Reshaping a minibinder for an HPt domain

The target is an HPt domain-containing protein from Pirellulales: MRTITSPHDGHDSSSAPMDVPDALSRLGDDRELLSAIIEIFLEDYPALLDKIRRAVMGNDPPTLQRAAHNLKGLAVTLSAGDVAAAASRLEHMGSANCLSDAAAAVAELESHLNDLNSAAQRYVKNPR

The starting design is a 64-residue minibinder: RRRRRTRRSRRRYRILARYIFRRLGRSPRVARAVRAVEEEDDAEGSFAFLAILIQDLVDYVANQ

Here is the predicted structure of the unmutated complex.
């Protein structure tokens, strides 16, 4: 029986990778500042993601916790809720020393980061 | 194997940290955070210090 009862179907705005109006508001509507933060994100998140992957593969909860915490801070700054939530899950797995679901959580994080990467690149090409 | 620490990347962090510093003023706490960003060779460490400055700015704006 195919039943469509997913609560995820009704919200396009909740699926947006980055809430630009919210991020601007929190930064005092400073478009240059937001663009600069986004450029740093685009340059540096791959290294942070790689550190997260290595911490999971090497069963290193303290490193996982710290790297995920830093990525969460990046995502919160950009009002990127899905990335922030995925990073927070990994941070908590590290702090709880419970990594059994960490590989799946990394895959979810990577998916959200790909979406955020695309949105971030579009923004820096055409900031308002 | 480690890739980063380009001159461009370090300059980008310094410029942004100093921009935020001018907006927040010259408190000793903020000045220490700027120096930490400037002195850190590791990109992940540099962002961690910068994130502190950004959060301070967000808090400052929220309390206007």
């Amino acid at each position: 029986m195919r039943t469509i009862t997913s609560p995820h179907d009704g919200h396009d705005s909740s699926s947006a990778p980055m809430d630009v109006p919210d991020a601007l508001s929190r930064l005092g509507d400073d478009r240059e500042l937001l663009s600069a933060i986004i450029e740093i994100f685009l340059e540096d998140y791959p290294a942070l993601l790689d550190k997260i992957r290595r911490a999971v593969m090497g069963n290193d909860p303290p490193t996982l916790q710290r790297a995920a915490h830093n990525l969460k801070g990046l995502a919160v700054t950009l009002s990127a809720g899905d990335v922030a939530a995925a990073a927070s899950r990994l941070e908590h797995m590290g702090s709880a020393n419970c990594l059994s679901d960490a590989a799946a959580a990394v895959a979810e994080l990577e998916s959200h980061l790909n979406d955020l990467n695309s949105a971030a690149q579009r923004y820096v090409k055409n900031p308002r | 194997r480690r890739r980063r620490r380009t001159r461009r990347s370090r300059r980008r962090y310094r410029i942004l940290a100093r921009y935020i510093f001018r907006r927040l003023g010259r408190s000793p706490r903020v000045a220490r955070a700027v120096r930490a960003v400037e002195e850190e060779d590791d990109a992940e460490g540099s962002f961690a210090f910068l994130a502190i400055l950004i959060q301070d700015l967000v808090d400052y704006v929220a309390n206007q």

The site is mostly helical. The target offers nonpolar side chains, including L27, L33, I37, I40, L48 and L74, alongside acidic D30, E32, E39, E43 and D44, basic K51 and polar N70. The binder meets this surface with its first and third helices. Nothing here is measured: every structure and outcome is a computational prediction. Each step makes one or more swaps in the best design so far and is judged against it.

1. Q: Should R23P go into the next round? A: No; it is predicted to undermine binding severely. Binder R23, in helix 1, forms a salt bridge with D30 in a target loop. With proline, no reliable bound arrangement emerges. Proline removes the charge and tends to break helices, and either could be responsible.

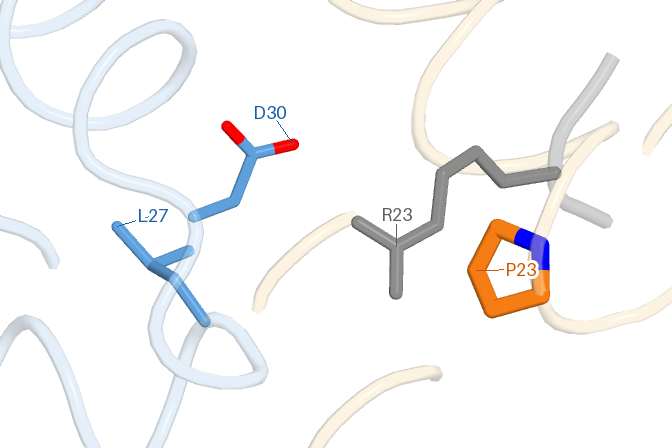
R23P near target L27 and D30, with the old side chain gray, the new one orange and target residues blue. Here and below, any dashes link polar atoms that lie close in one sampled model; only those that persist from model to model count as bonds in the text.

2. Q: Is E44Y enhancing, neutral or detrimental for affinity? A: Strongly detrimental, in the prediction. Binder E44, in helix 3, rests against target L48, while the tyrosine variant cannot be placed with confidence. A bulky, uncharged ring may suit this spot poorly, with the target's basic K51 and R66 nearby.

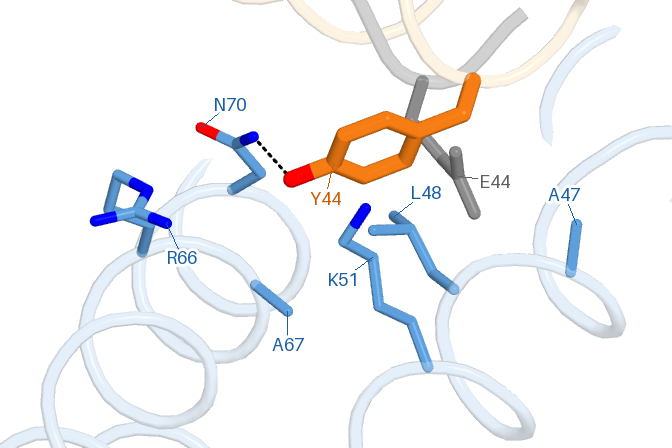
E44Y among target L48, K51, R66 and N70.

3. Q: With A51L and L57Y, would the binder hold the target more firmly? A: Yes, much more firmly as modelled, and both swaps carry forward. In helix 3, binder A51 has no steady partner, but leucine reaches target N70 and L74. Binder L57 only grazes target L33, whereas tyrosine lies against both L27 and L33. Binder F47 also gains target L48 and N70, though helix 1 gives up some contacts. The larger side chains probably cover nonpolar surface that was left open, but neither can be credited alone.

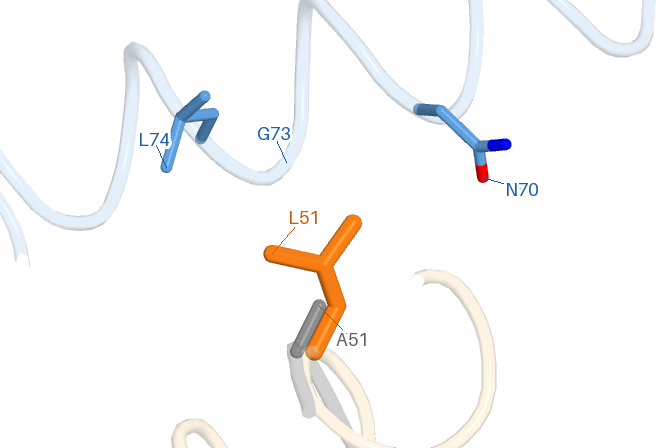
A51L beside target N70, G73 and L74.

4. Q: What does L16Q do to target engagement? A: Engagement is expected to be far weaker. Binder L16, in helix 1, nestles against target L33 and I40, and glutamine leaves the complex without a dependable pose. A polar amide is likely costly to bury between these greasy side chains.

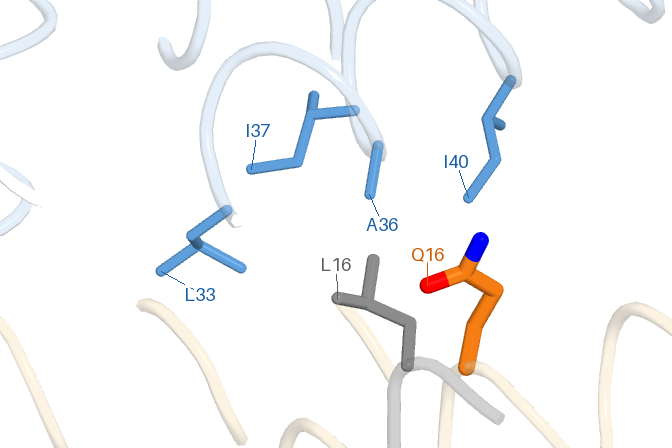
L16Q laid onto the earlier design's pose, with target L33, A36, I37 and I40.

5. Q: Should R23I, E44Q, F47I and Y57L be kept together? A: No; predicted binding falls sharply. Binder position 23 trades its salt bridge with target D30 for contact with target R26. The binder's Q44 loses the bridge to target K51, and its L57 lets go of target L27 and L33. Binder I47 meets target D44 in place of I40, L48, N70 and L74. The whole pose shifts too, so the blame cannot be pinned on one swap.

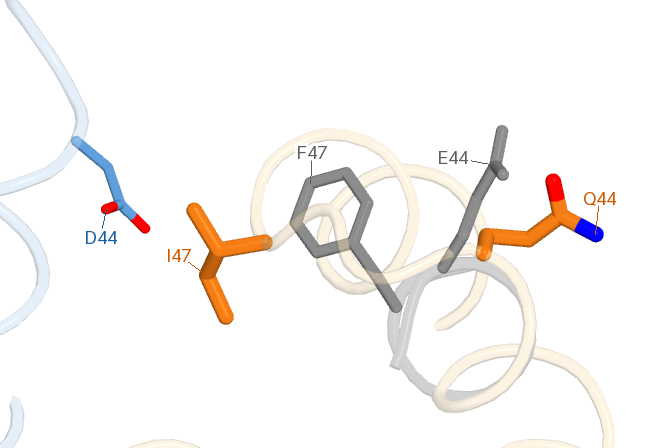
F47I and E44Q near target D44, with the old binder laid onto the new pose.

6. Q: How would you classify the effect of R23A on affinity? A: Detrimental, by a large computed margin. The salt bridge to target D30 disappears, and alanine makes no lasting contact in its place. Alanine is comfortable in helices, which suggests that proline's trouble in step 1 goes beyond the backbone.

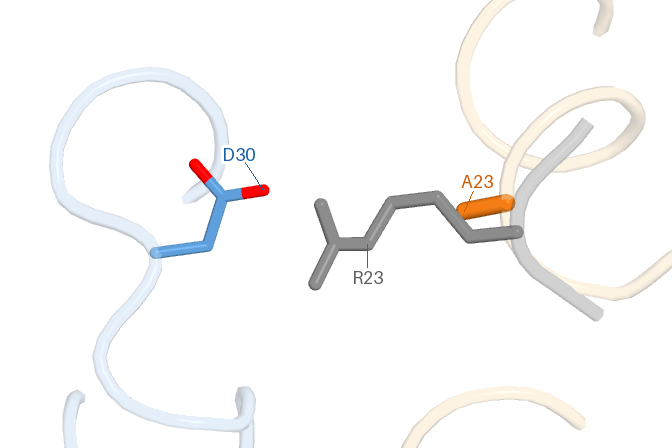
R23A opposite target D30.

7. Q: Would R5M, R8Q, L16A and L51Q give a firmer hold? A: No, the predicted hold is much looser. In helix 1, binder M5 loses touch with target E43, and binder Q8 merely brushes it where arginine forms a salt bridge. Binder A16 only skims the target L33 and I40 that leucine covers. In helix 3, binder Q51 leaves target N70 and L74 and hydrogen-bonds to the backbone of G73. New polar links from binder S9 and R12 to target E43 apparently cannot repay the combined losses.

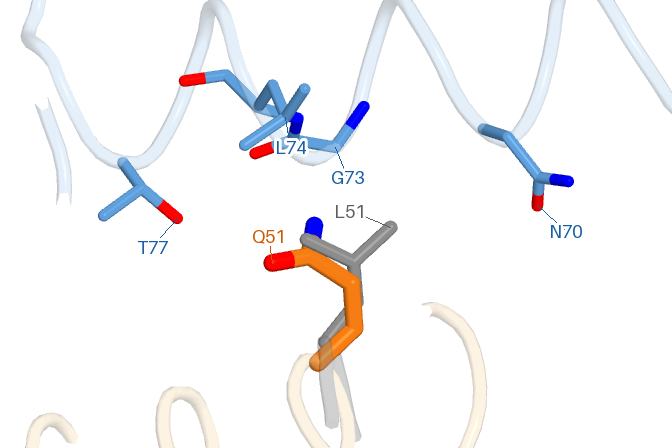
L51Q with target N70, G73, L74 and T77.

8. Q: What do you predict for engagement after R23M? A: Much weaker engagement is expected. Methionine finds no steady partner to replace the bridge to target D30, and binder F47 and I54 lose target L48 and T77, respectively. Methionine is long and flexible, so the missing ingredient is probably arginine's charge.

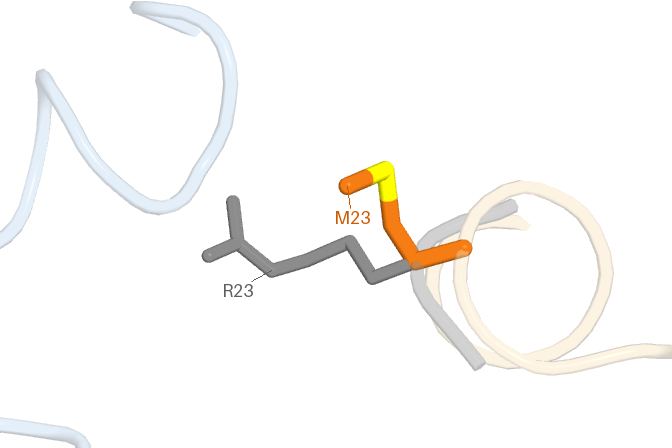
R23M with the old binder laid onto the new pose and no target residue close enough to draw.

9. Q: Should S9R and Y19R go forward? A: No; they are predicted to weaken binding. In helix 1, binder S9's hydrogen bond to target D44 becomes a salt bridge. Binder Y19 hydrogen-bonds to target D30 and leans on L33, while arginine bridges to target D30 and E32 and still touches L33. Meanwhile, binder R8 loses its bridge to target E43, and binder R12 leaves target I40. More positive charge looks apt for an acidic surface, but it may disturb neighbours on an already arginine-rich helix.

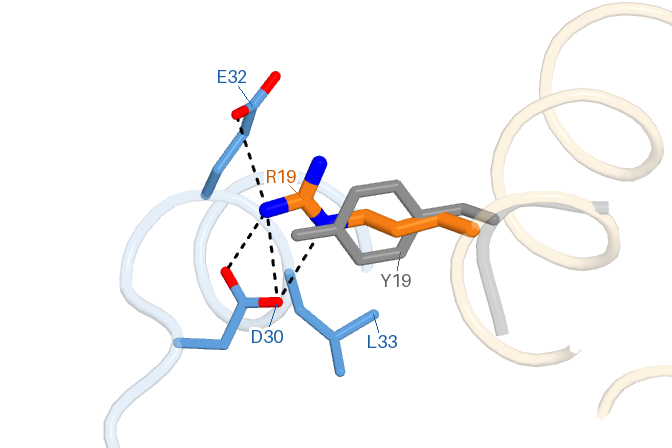
Y19R facing target D30, E32 and L33.

10. Q: Does V61F count as enhancing, neutral or detrimental? A: Detrimental to modelled affinity. Binder V61, near the end of helix 3, sits against G28 in the target loop. Phenylalanine keeps that contact and adds target L27. Elsewhere, binder V58 gains target R26 and binder F47 loses target L48. These contacts do not clearly explain the decline.

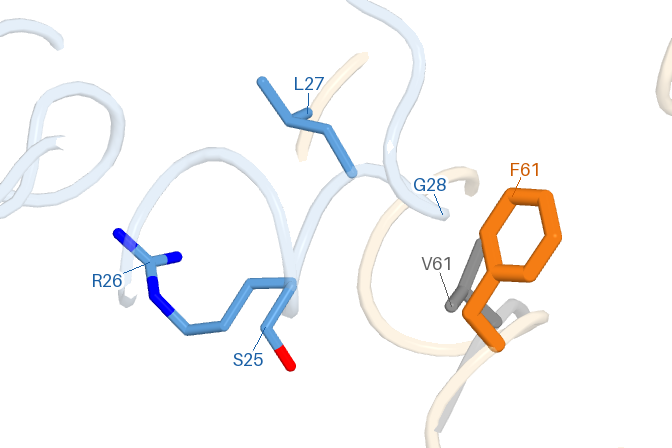
V61F next to target S25, R26, L27 and G28.

11. Q: Would the binder grip more firmly with L51Y? A: No, far less firmly, according to the prediction. Binder L51 lies against target N70 and L74, whereas tyrosine settles on G73. Binder F47 also loses target I40, although binder R12 gains target E39 and E43. As with glutamine in step 7, contact with target L74 is gone, suggesting that leucine's shape and nonpolar character fit here.

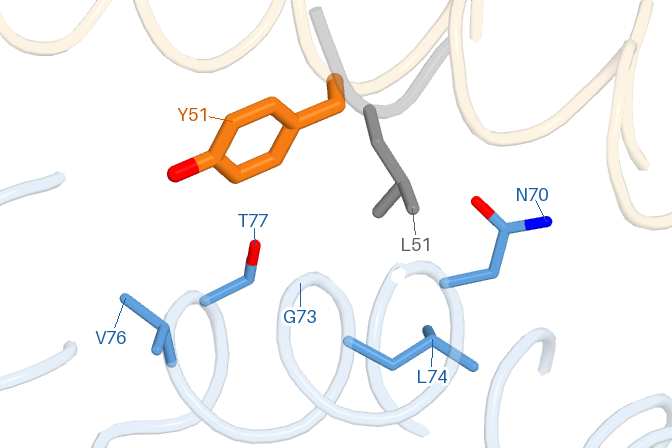
L51Y with target N70, G73, L74, V76 and T77.

12. Q: What follows for engagement from R12Y and E44R? A: A steep predicted drop. Beforehand, binder R12 touches target I40 and binder E44 forms a salt bridge with target K51. Afterwards, there is no trustworthy pose to inspect. Arginine at 44 could be repelled by target K51, and tyrosine at 12 removes a positive charge near the target's acidic residues. Either or both may matter.

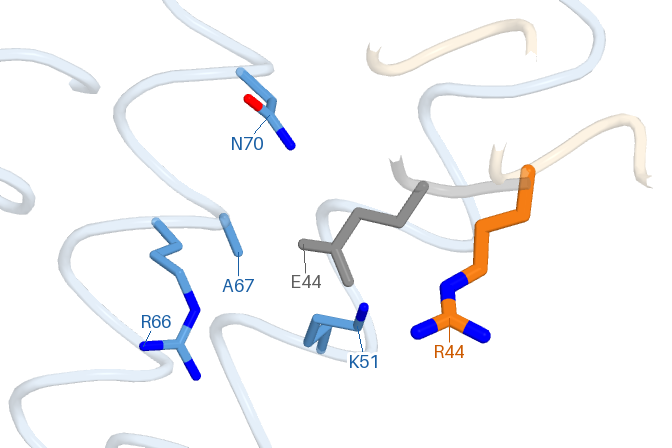
E44R near target K51, R66, A67 and N70.

13. Q: Should R12M join the design? A: No; computed binding suffers greatly. Binder R12, in helix 1, contacts target I40, and methionine spreads across E39, I40 and E43, while binder I20 loses target L33. Touching more residues need not help: methionine offers the target's glutamates no complementary charge, which may be the problem.

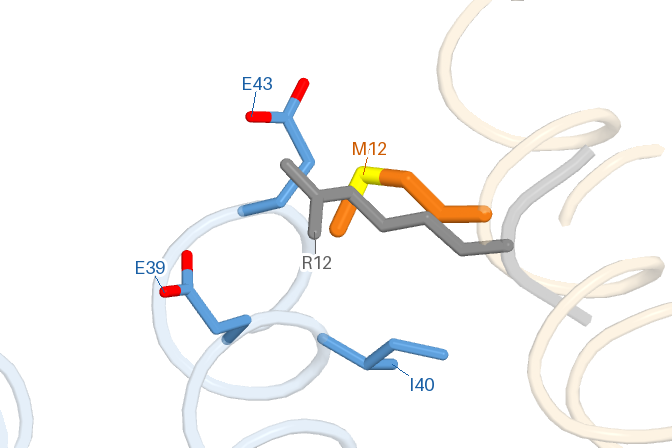
R12M against target E39, I40 and E43.

14. Q: Are R5K and Y13W together enhancing, neutral or detrimental? A: Heavily detrimental to predicted affinity. In helix 1, binder K5 loses arginine's contact with target E43. Binder W13 keeps tyrosine's contact with target I40 and its hydrogen bond to target D44, but no longer lies snugly against that aspartate. Binder F47 trades target N70 for D44. The larger ring may unsettle its surroundings, though these modest changes do not fully explain so large a loss.

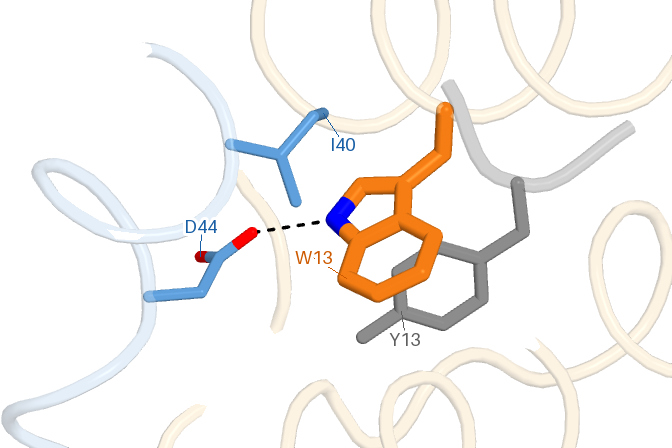
Y13W beside target I40 and D44.

15. Q: Given F47L, would the binder hold on more firmly? A: Yes, the modelled hold is much firmer, and the swap carries forward. Binder F47, in helix 3, touches target I40, L48, N70 and L74, and leucine keeps only N70 and L74. However, binder E44 gains a salt bridge to target R66 and a backbone hydrogen bond to target N70. Binder V58 also meets target R26, while binder I54 leaves target T77. Leucine may let the helix seat better. Isoleucine is also smaller than phenylalanine, but the other swaps in step 5 obscure its effect.

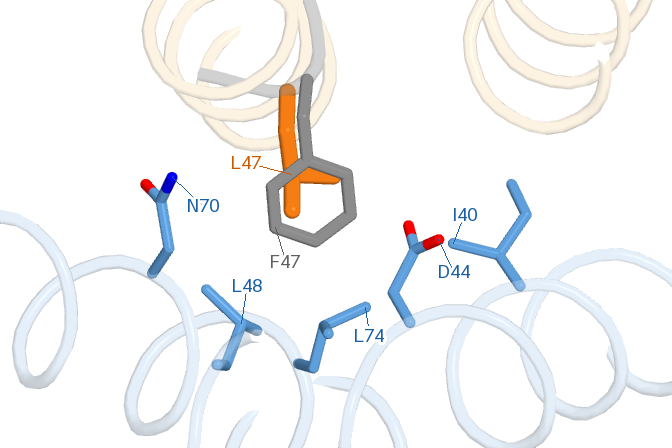
F47L among target I40, D44, L48, N70 and L74.

16. Q: What is the consequence of R12K, Y13H, A33I and E44D for engagement? A: Stronger engagement is predicted, and all four swaps are kept. Binder K12 retains the positive charge and contact with target I40, adding target E43. Binder H13, like tyrosine, touches target I40 and hydrogen-bonds to target D44. Position 33, in binder helix 2, has no steady target contact before or after. The binder's new D44 keeps the bridge to target K51 and the backbone hydrogen bond to target N70, but loses target R66. The interface swaps preserve much of the chemistry in smaller side chains, which may improve the fit, though none is tested alone.

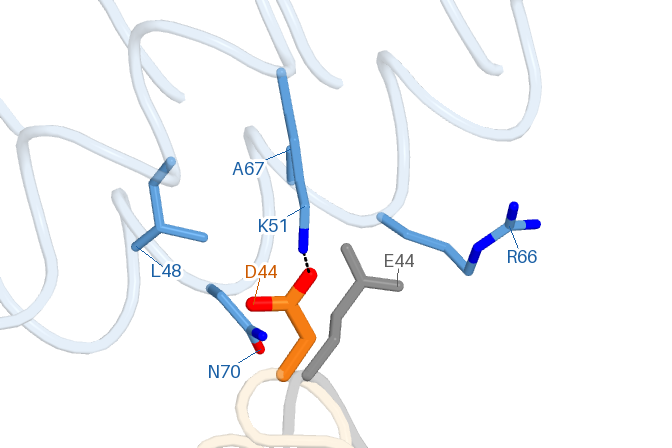
E44D with target L48, K51, R66 and N70.

The best design overall comes from step 16 and is predicted to bind far better than the start. It carries R12K, Y13H, A33I, E44D, F47L, A51L and L57Y.

Its sequence is: RRRRRTRRSRRKHRILARYIFRRLGRSPRVARIVRAVEEEDDADGSLAFLLILIQDYVDYVANQ

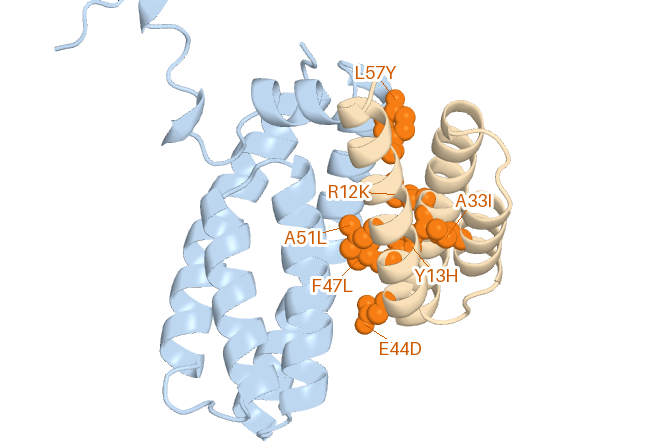
The whole final complex, with the target pale blue, the binder pale orange and side chains that differ from the start as orange spheres.

So what does this target want? On binder helix 1, the predictions favor a nonpolar centre with charged and polar flanks. Binder L16 and I20 cover target L33, with L16 also reaching target I40. On one side, binder R23 and Y19 pair with target D30. On the other, binder R8 and a positive residue at 12 face target E43, while binder S9 and H13 hydrogen-bond to target D44.

On helix 3, they favor an acidic residue at 44 facing target K51, and leucines at 47 and 51 against target N70 and L74. Binder I54 covers target I37, binder Y57 spans target L27 and L33, and a compact valine at 61 meets target G28.

The predictions argue against removing the binder's charge at 12, 23 or 44, putting a polar residue at 16, or placing aromatic rings at 44, 47, 51 or 61. Matching each patch in size and chemistry appears to matter more than adding contacts.